The target was a DUF4180 domain-containing protein from Cytophagales.

Target sequence: MQVVLDSANINICYDPARKRLYQTWKGYLSVEEFIIAIDISLEYFRKHDINSILSDTTDQAVLAKEGSDYAARVTQEMVKLGLEKIAFVMPKSFFAKLAVEDYTRNTHGRMVGHFSTREEADNWLDKIN

Starting minibinder sequence: SDEELADLLKEGKIEEVKEKLDEYSDNKRALLAVIRYFLSIGKEDLAEKFQDTGDRPFNNGGDKLTDEQVEELKDIVKEYGKQQ

The predicted pose of the binder on its target:
Amino acid sequence: MQVVLDSANINICYDPARKRLYQTWKGYLSVEEFIIAIDISLEYFRKHDINSILSDTTDQAVLAKEGSDYAARVTQEMVKLGLEKIAFVMPKSFFAKLAVEDYTRNTHGRMVGHFSTREEADNWLDKIN
Amino acid sequence: SDEELADLLKEGKIEEVKEKLDEYSDNKRALLAVIRYFLSIGKEDLAEKFQDTGDRPFNNGGDKLTDEQVEELKDIVKEYGKQQ
């Protein structure tokens, strides 16, 4: 597993064996920080054979709507590049959870799964490979 | 409307928001919109306080804020008004 980005609030790892990006989001993220991390993820889709994302939002606070909207637009580009499924490990925060549910509603949810644990999320994504 | 509280905050109508918080104590989406408004204008500390106060009843399976939690949110709105 390769570290792609590691900061106080954001970790992104790439697993070539699973063709997967692992994103971990913690706390309150500025829109700028979030957009940079999404752009780095997209560049990895362009350079590598990737078909799945595990997005761990367990400790993520609510994100500004501009960030969520940007992620939804980038998701469409990632689909063109091979993205098949996104698994969320859901936030503990009720309001952050509600925001993830809104994202899923707007993304036509067969490709999106919601889970309580990383293990469940990984197992669901492993059905692709 | 789910945007009413956030819209009133944008307009600087602080006392109106405080009065309406009582009637929005179970309107989860209206409360989320306030959190997102604070984030959109760079008031991360207010967004955090608002979210942490508001999460408590819903994380515990409750359907609405307690009177104590409503008073805490009103204090956060008052703090916002002082900064404007």

All structures were predicted, and each effect came from comparing the modelled interfaces, not from measurement.

Trial 1 made the substitution L39T in the binder's third helix, where Leu39 lay against the target's Val62, Leu63 and Ala64. The result was a predicted gain, and the variant became the running best. Thr39 still touched Ala64 and added a hydrogen bond to the Val62 backbone, while binder Glu44 and Asn59 reached target Tyr28 and Phe94, respectively. A small hydroxyl side chain probably suited this exposed stretch of backbone.

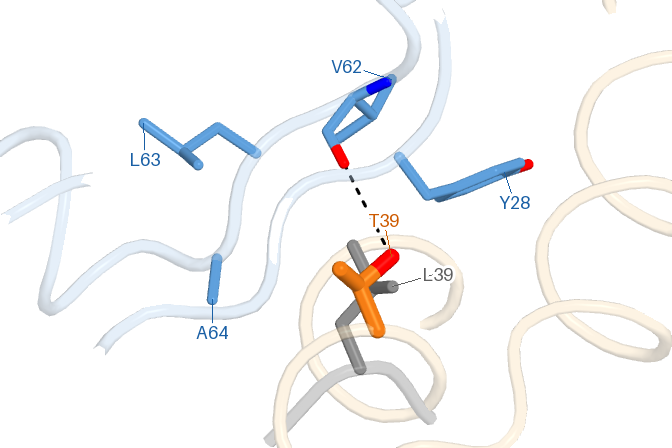
L39T is shown beside target Val62, Leu63 and Ala64, with the old side chain gray, the new one orange and target residues blue. Throughout, dashed lines are the polar contacts of just the one model drawn; the text counts only contacts that most of the models share.

Trial 2 combined E44I, Q51L and D55M in the fourth helix. Glu44 had touched target Tyr28, Gln51 had hydrogen-bonded to Ser93 and the Val62 backbone, and Asp55 to Ser93 and the backbone of Phe94 and Phe95. The variant was predicted to bind far more weakly. It could not be placed reliably on the target, plausibly because hydrophobic side chains could not replace those hydrogen bonds.

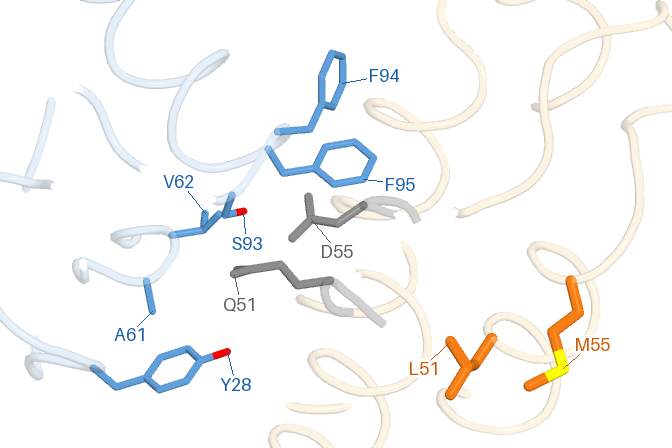
D55M and Q51L are shown with target Val62, Ser93, Phe94 and Phe95.

Trial 3 tested E44L alone, replacing the glutamate that rested on target Tyr28. A large predicted loss followed. No dependable binding mode emerged, and the contacts did not explain why, since leucine can ordinarily sit against an aromatic ring.

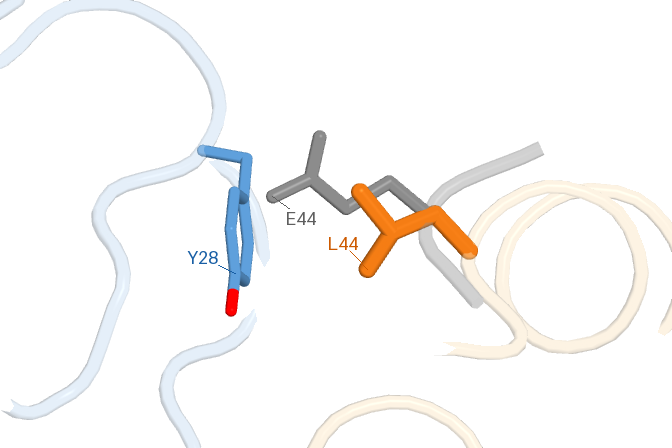
E44L is shown beside target Tyr28.

Trial 4 reversed a charge in the fourth helix with E48R. Glu48 had touched target Tyr28 and made a backbone hydrogen bond with it. Predicted binding was essentially unchanged, and the substitution was not kept. Arg48 made both of the same contacts, which suggested that neither depended on the side chain's charge.

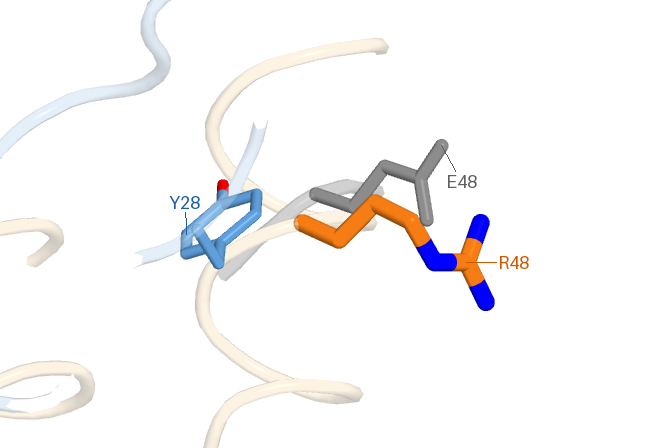
E48R is shown next to target Tyr28.

Trial 5 introduced R36Q in the third helix. Arg36 had lain along target Lys65 and hydrogen-bonded to Ser68 and the Leu63 backbone. Predicted binding weakened sharply. The binder's placement became uncertain, perhaps because glutamine, shorter and with fewer hydrogen-bond donors, could not bridge those two partners.

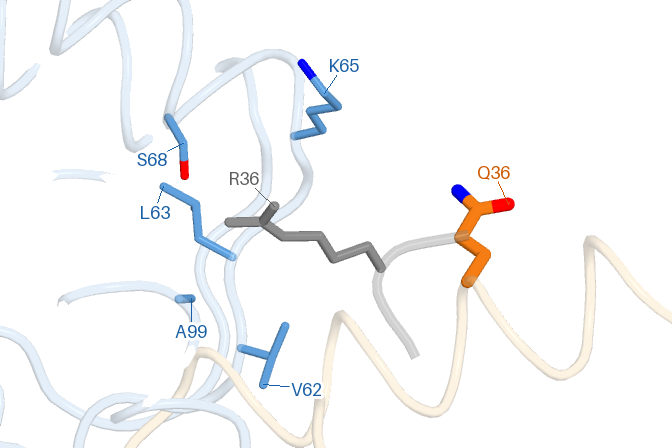
R36Q is shown with target Leu63, Lys65 and Ser68.

Trial 6 made L32R one helical turn away, where Leu32 nestled among target Val62, Phe95 and Leu98. This brought a large predicted loss. The modelled complex was unreliable, probably because a charged group would have to shed its water among nonpolar neighbours that offered nothing in return.

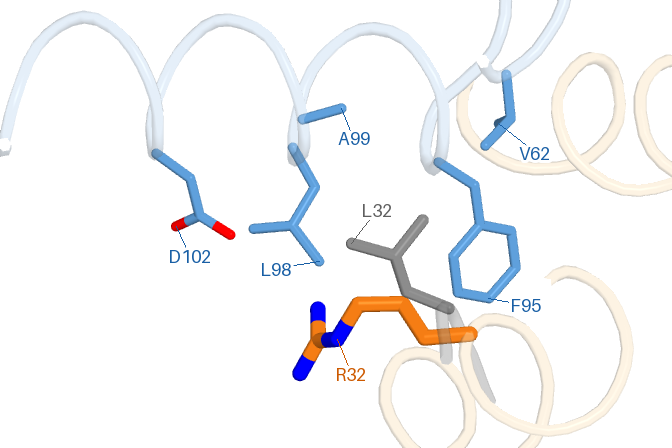
L32R is shown among target Val62, Phe95 and Leu98.

Trial 7 brought together R29Q, E44F and Q51E. Arg29, in the third helix, had touched target Leu98 and formed a salt bridge with Asp102, but also sat near the like-charged Arg105. Glu44 had contacted target Tyr28, and Gln51 had hydrogen-bonded to Ser93 and the Val62 backbone. The variant was predicted to bind more tightly and became the running best, carrying all three substitutions forward with L39T.

Gln29 hydrogen-bonded to target Asp102, and Phe44 lay across Tyr28 and Ser30. Glu51 kept both earlier hydrogen bonds, added one to Tyr28 and pressed against Val62. Reduced charge repulsion, broader aromatic contact and the extra hydrogen bond could each have helped, but their shares could not be separated.

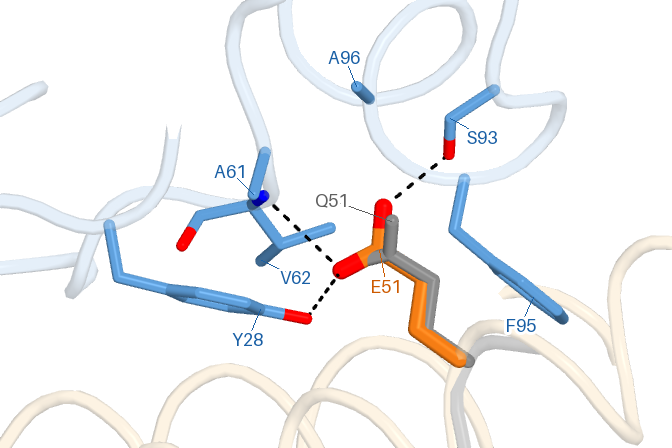
Q51E is shown with target Tyr28, Val62 and Ser93.

Trial 8 tested T39P. In the running best, Thr39 touched target Tyr28 and Leu63 and hydrogen-bonded to the Val62 backbone. The predicted loss was large. Pro39 only grazed the target, binder Leu32 lost contact with Val62, and binder Asp55 let go of Ser93. Proline lacks both a hydroxyl and a backbone NH, so it probably distorted the helix as well as removing the hydrogen bond.

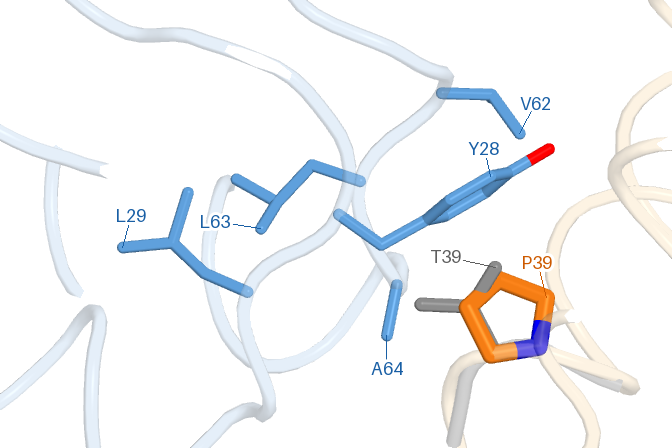
T39P is shown near target Tyr28, Val62, Leu63 and Ala64.

Trial 9 made K28P earlier in the same helix, where Lys28 leaned on target Phe94. Predicted binding stayed about level, and the running best kept its lysine. Pro28 also touched Phe94, so nonpolar contact seemed sufficient here. Proline is generally easier to accommodate near the start of a helix, which may explain the contrast with position 39.

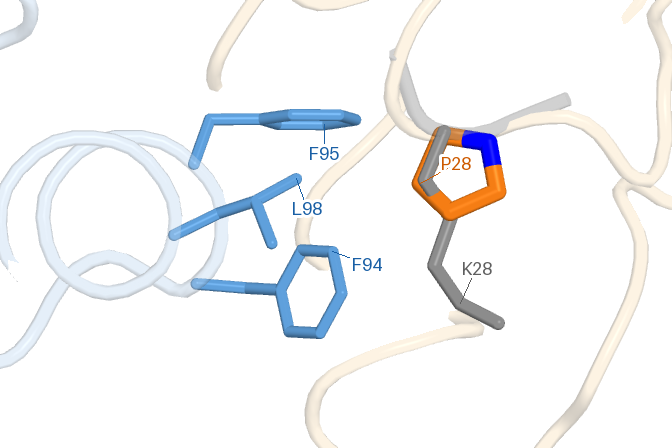
K28P is shown beside target Phe94, Phe95 and Leu98.

Trial 10 combined I35A, R36Q and S40D in the third helix. Ile35 had sat against target Val62 and Phe95, Arg36 had bonded to Ser68 and the Leu63 backbone, and Ser40 had just brushed Ala64. The design was predicted to bind much more weakly. No trustworthy arrangement of the two proteins emerged. R36Q alone had already done this to an earlier running best, so little could be inferred about the other two substitutions.

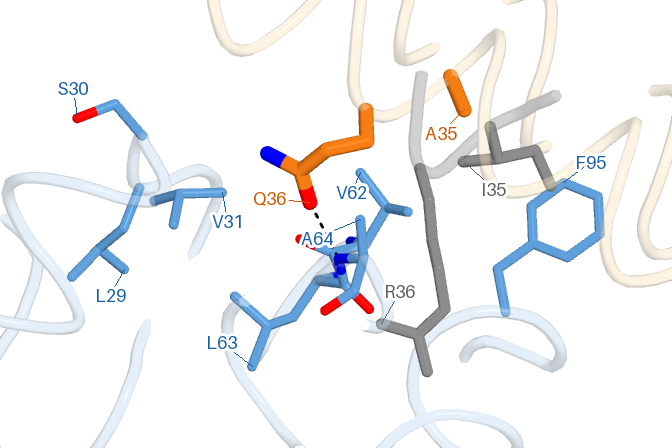
R36Q and I35A are shown with target Val62, Leu63 and Phe95.

Trial 11 lengthened an acidic side chain with D55E. Asp55 had touched target Ser93 and Phe94, hydrogen-bonding to Ser93 and to the backbone of Phe94 and Phe95. There was no clear predicted change, and aspartate stayed. Of those hydrogen bonds, Glu55 retained only the one to Phe94, but it lay against both phenylalanines. The added contact with Phe95 may have offset the lost bonds.

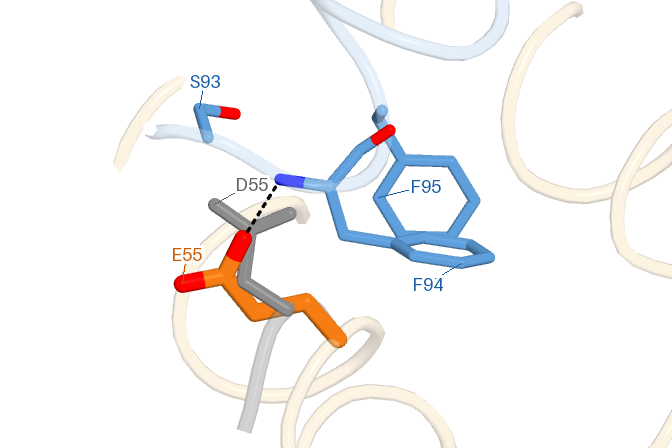
D55E is shown with target Ser93, Phe94 and Phe95.

Trial 12 made K28A, Q29M and N59Q. Lys28 and the fourth helix's Asn59 had both touched target Phe94, while Gln29 had hydrogen-bonded to Asp102. Together they gave a predicted loss. Ala28 and Gln59 still met Phe94, Gln59 added a hydrogen bond to the target's Lys92 backbone, and Met29 traded the Asp102 bond for contact with Leu98. Binder Arg36 gained a salt bridge to Asp102 but came near the positive charge of Lys65. That repulsion or the lost bond at position 29 may have outweighed the additions.

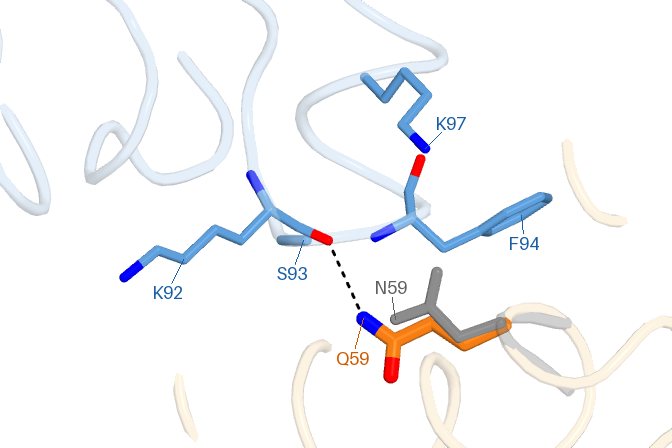
N59Q is shown near target Lys92, Ser93 and Phe94.

Trial 13 tried Q29K, F44Q and N59L. Gln29 had bonded to target Asp102, Phe44 had covered Tyr28 and Ser30, and Asn59 had touched Phe94. This variant was predicted to bind more weakly. Lys29 made no bond to Asp102 and sat near the target's positive Arg105, Gln44 reached only Tyr28, and Leu59 stayed on Phe94. Renewed repulsion and the missing aromatic ring were both plausible causes, though neither was isolated.

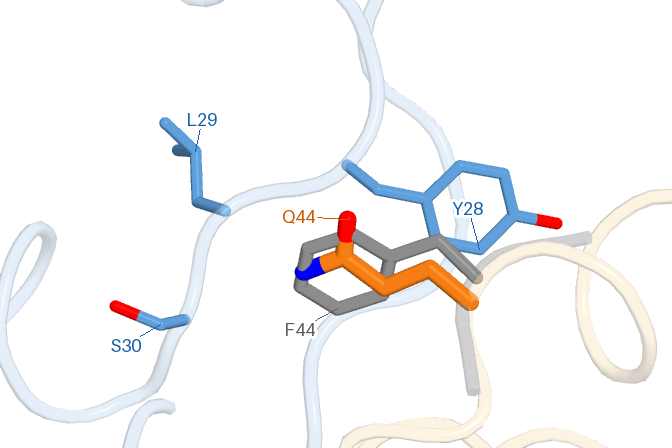
F44Q is shown beside target Tyr28, Leu29 and Ser30.

Trial 14 made R36D, replacing the arginine that touched target Val62 and Lys65 and bonded to Ser68 and the Leu63 backbone. A large predicted loss resulted. Asp36 had no consistent contact with the target. Since neutral glutamine had also fared badly, the likely cause was the loss of arginine's reach and hydrogen-bond donors, more than the negative charge itself.

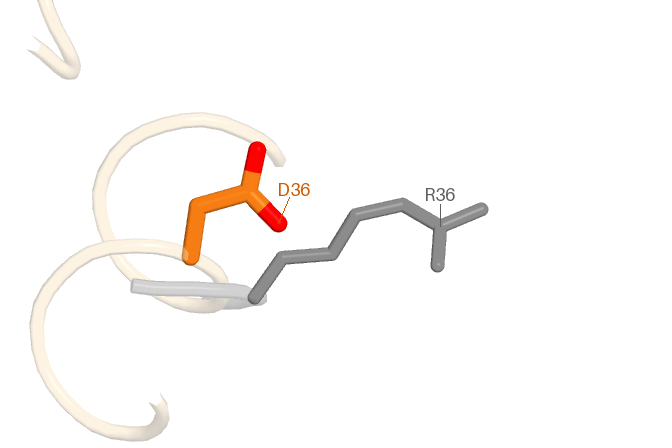
R36D is shown on the binder.

Trial 15 combined A47L, E51Y and D55S in the fourth helix. Ala47 had touched target Tyr28 and made a backbone hydrogen bond with it. Glu51 had bonded to Tyr28, Ser93 and the Val62 backbone, and Asp55 to Ser93 and the backbone just beyond it. Predicted binding fell steeply. The binder found no well-defined position, possibly because two bulkier residues crowded the interface while serine was too short to stand in for aspartate.

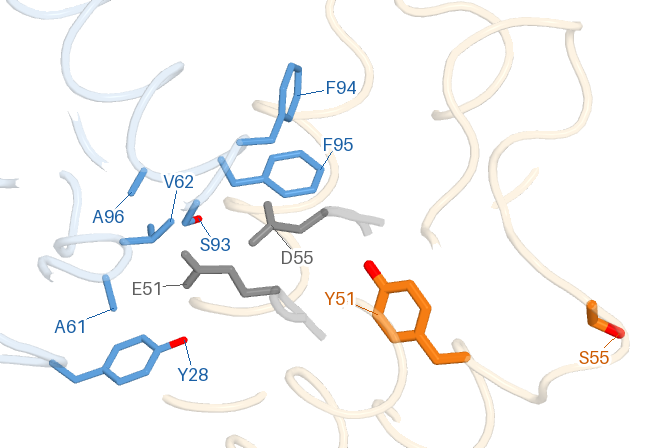
E51Y and D55S are shown with target Tyr28, Val62, Ser93 and Phe94.

Trial 16 tested E51S alone, changing the glutamate that linked target Tyr28, Val62 and Ser93. The variant was predicted to bind far more weakly. Its complex was too uncertain to read contacts from. Serine can form hydrogen bonds, but it probably could not span three separate target loops.

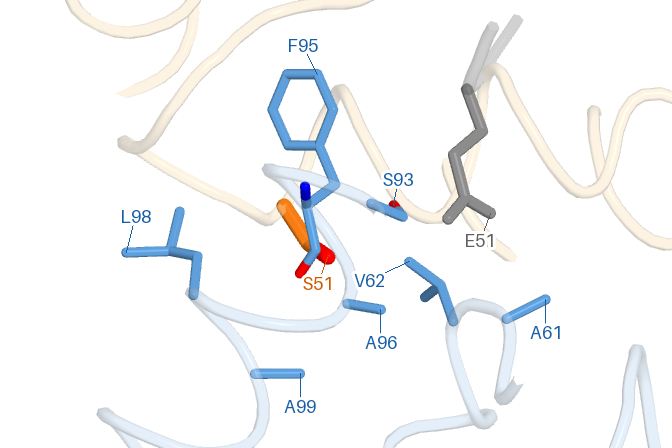
E51S is shown with target Val62, Ser93 and Phe95.

Trial 17 introduced I35A, T39M and N60F. Ile35 had contacted target Val62 and Phe95, Thr39 had bonded to the Val62 backbone, and Asn60, in the fourth helix, had no regular partner on the target. The outcome was a large predicted loss. Ala35 scarcely reached its neighbours, Met39 touched target Tyr28 and Ala64 without the hydrogen bond, and Phe60 found no lasting contact. Binder Phe44 also came away from Tyr28. A gap at position 35 and the missing hydroxyl at 39 may both have loosened the fit.

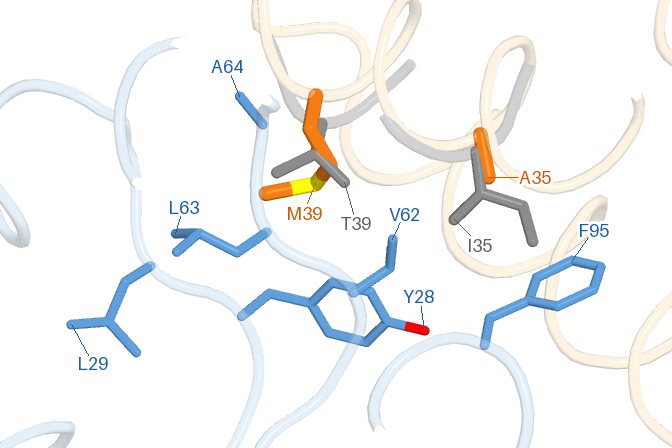
T39M and I35A are shown with target Tyr28, Val62, Ala64 and Phe95.

Trial 18 combined I35Y, R36E and T39V. Ile35 had rested on target Val62 and Phe95, Arg36 had bonded to Ser68 and the Leu63 backbone, and Thr39 to the Val62 backbone. Much weaker binding was predicted. No credible complex formed, in keeping with every other replacement of Arg36, although tyrosine's bulk and valine's lack of a hydroxyl might also have contributed.

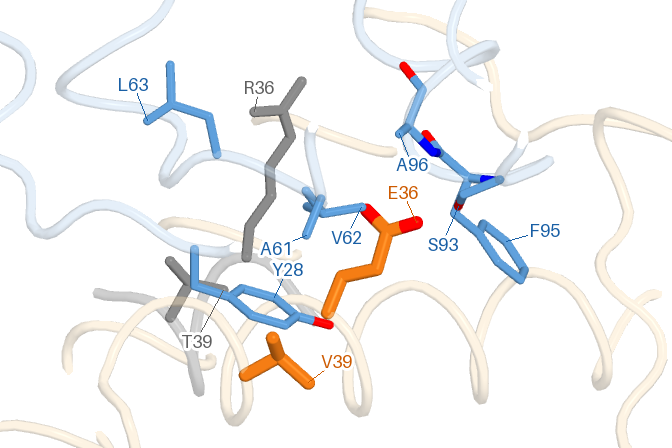
R36E and T39V are shown near target Tyr28, Val62 and Leu63.

The best design overall came from trial 7. It carried R29Q, L39T, E44F and Q51E, and was predicted to bind far more tightly than the starting minibinder, with a confidently modelled interface.

Final sequence: SDEELADLLKEGKIEEVKEKLDEYSDNKQALLAVIRYFTSIGKFDLAEKFEDTGDRPFNNGGDKLTDEQVEELKDIVKEYGKQQ

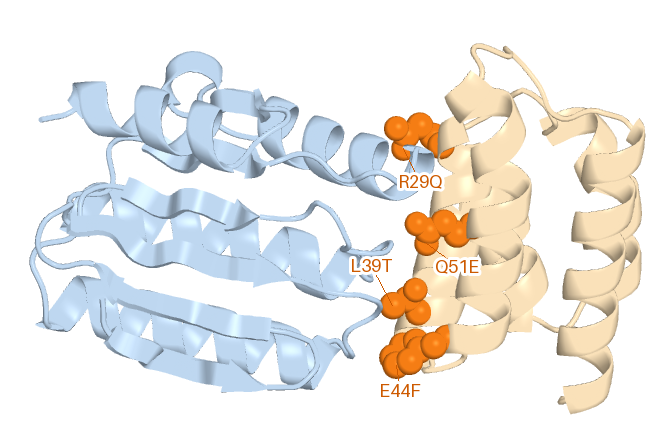
The final complex is shown with the target pale blue, the binder pale orange and the side chains changed by R29Q, L39T, E44F and Q51E as orange spheres.

For this target, the predictions favored a hydrophobic centre flanked by well-placed hydrogen bonds, presented on two helices. Binder Leu31, Leu32, Ile35 and Phe58 covered the patch formed by target Val62, Phe94, Phe95 and Leu98. Around it, the preferred binder residues were arginine at 36, reaching Ser68 and the Leu63 backbone, and threonine at 39, bonding to the Val62 backbone. Position 51 suited a long polar side chain, glutamate or glutamine, that could link the target's loops, while either acidic residue at 55 could engage the Phe94 backbone. Phenylalanine at 44, against target Tyr28, and neutral glutamine at 29, beside Asp102 and Arg105, were also favored, though only as part of a combination.

Binder positions 28 and 48 each tolerated a very different side chain. The predictions argued against a charge at 32, any of the tested replacements for Arg36, proline at 39, leucine at 44 and serine at 51. Combinations that changed Ile35, or made both 51 and 55 hydrophobic, were likewise predicted to bind far more weakly.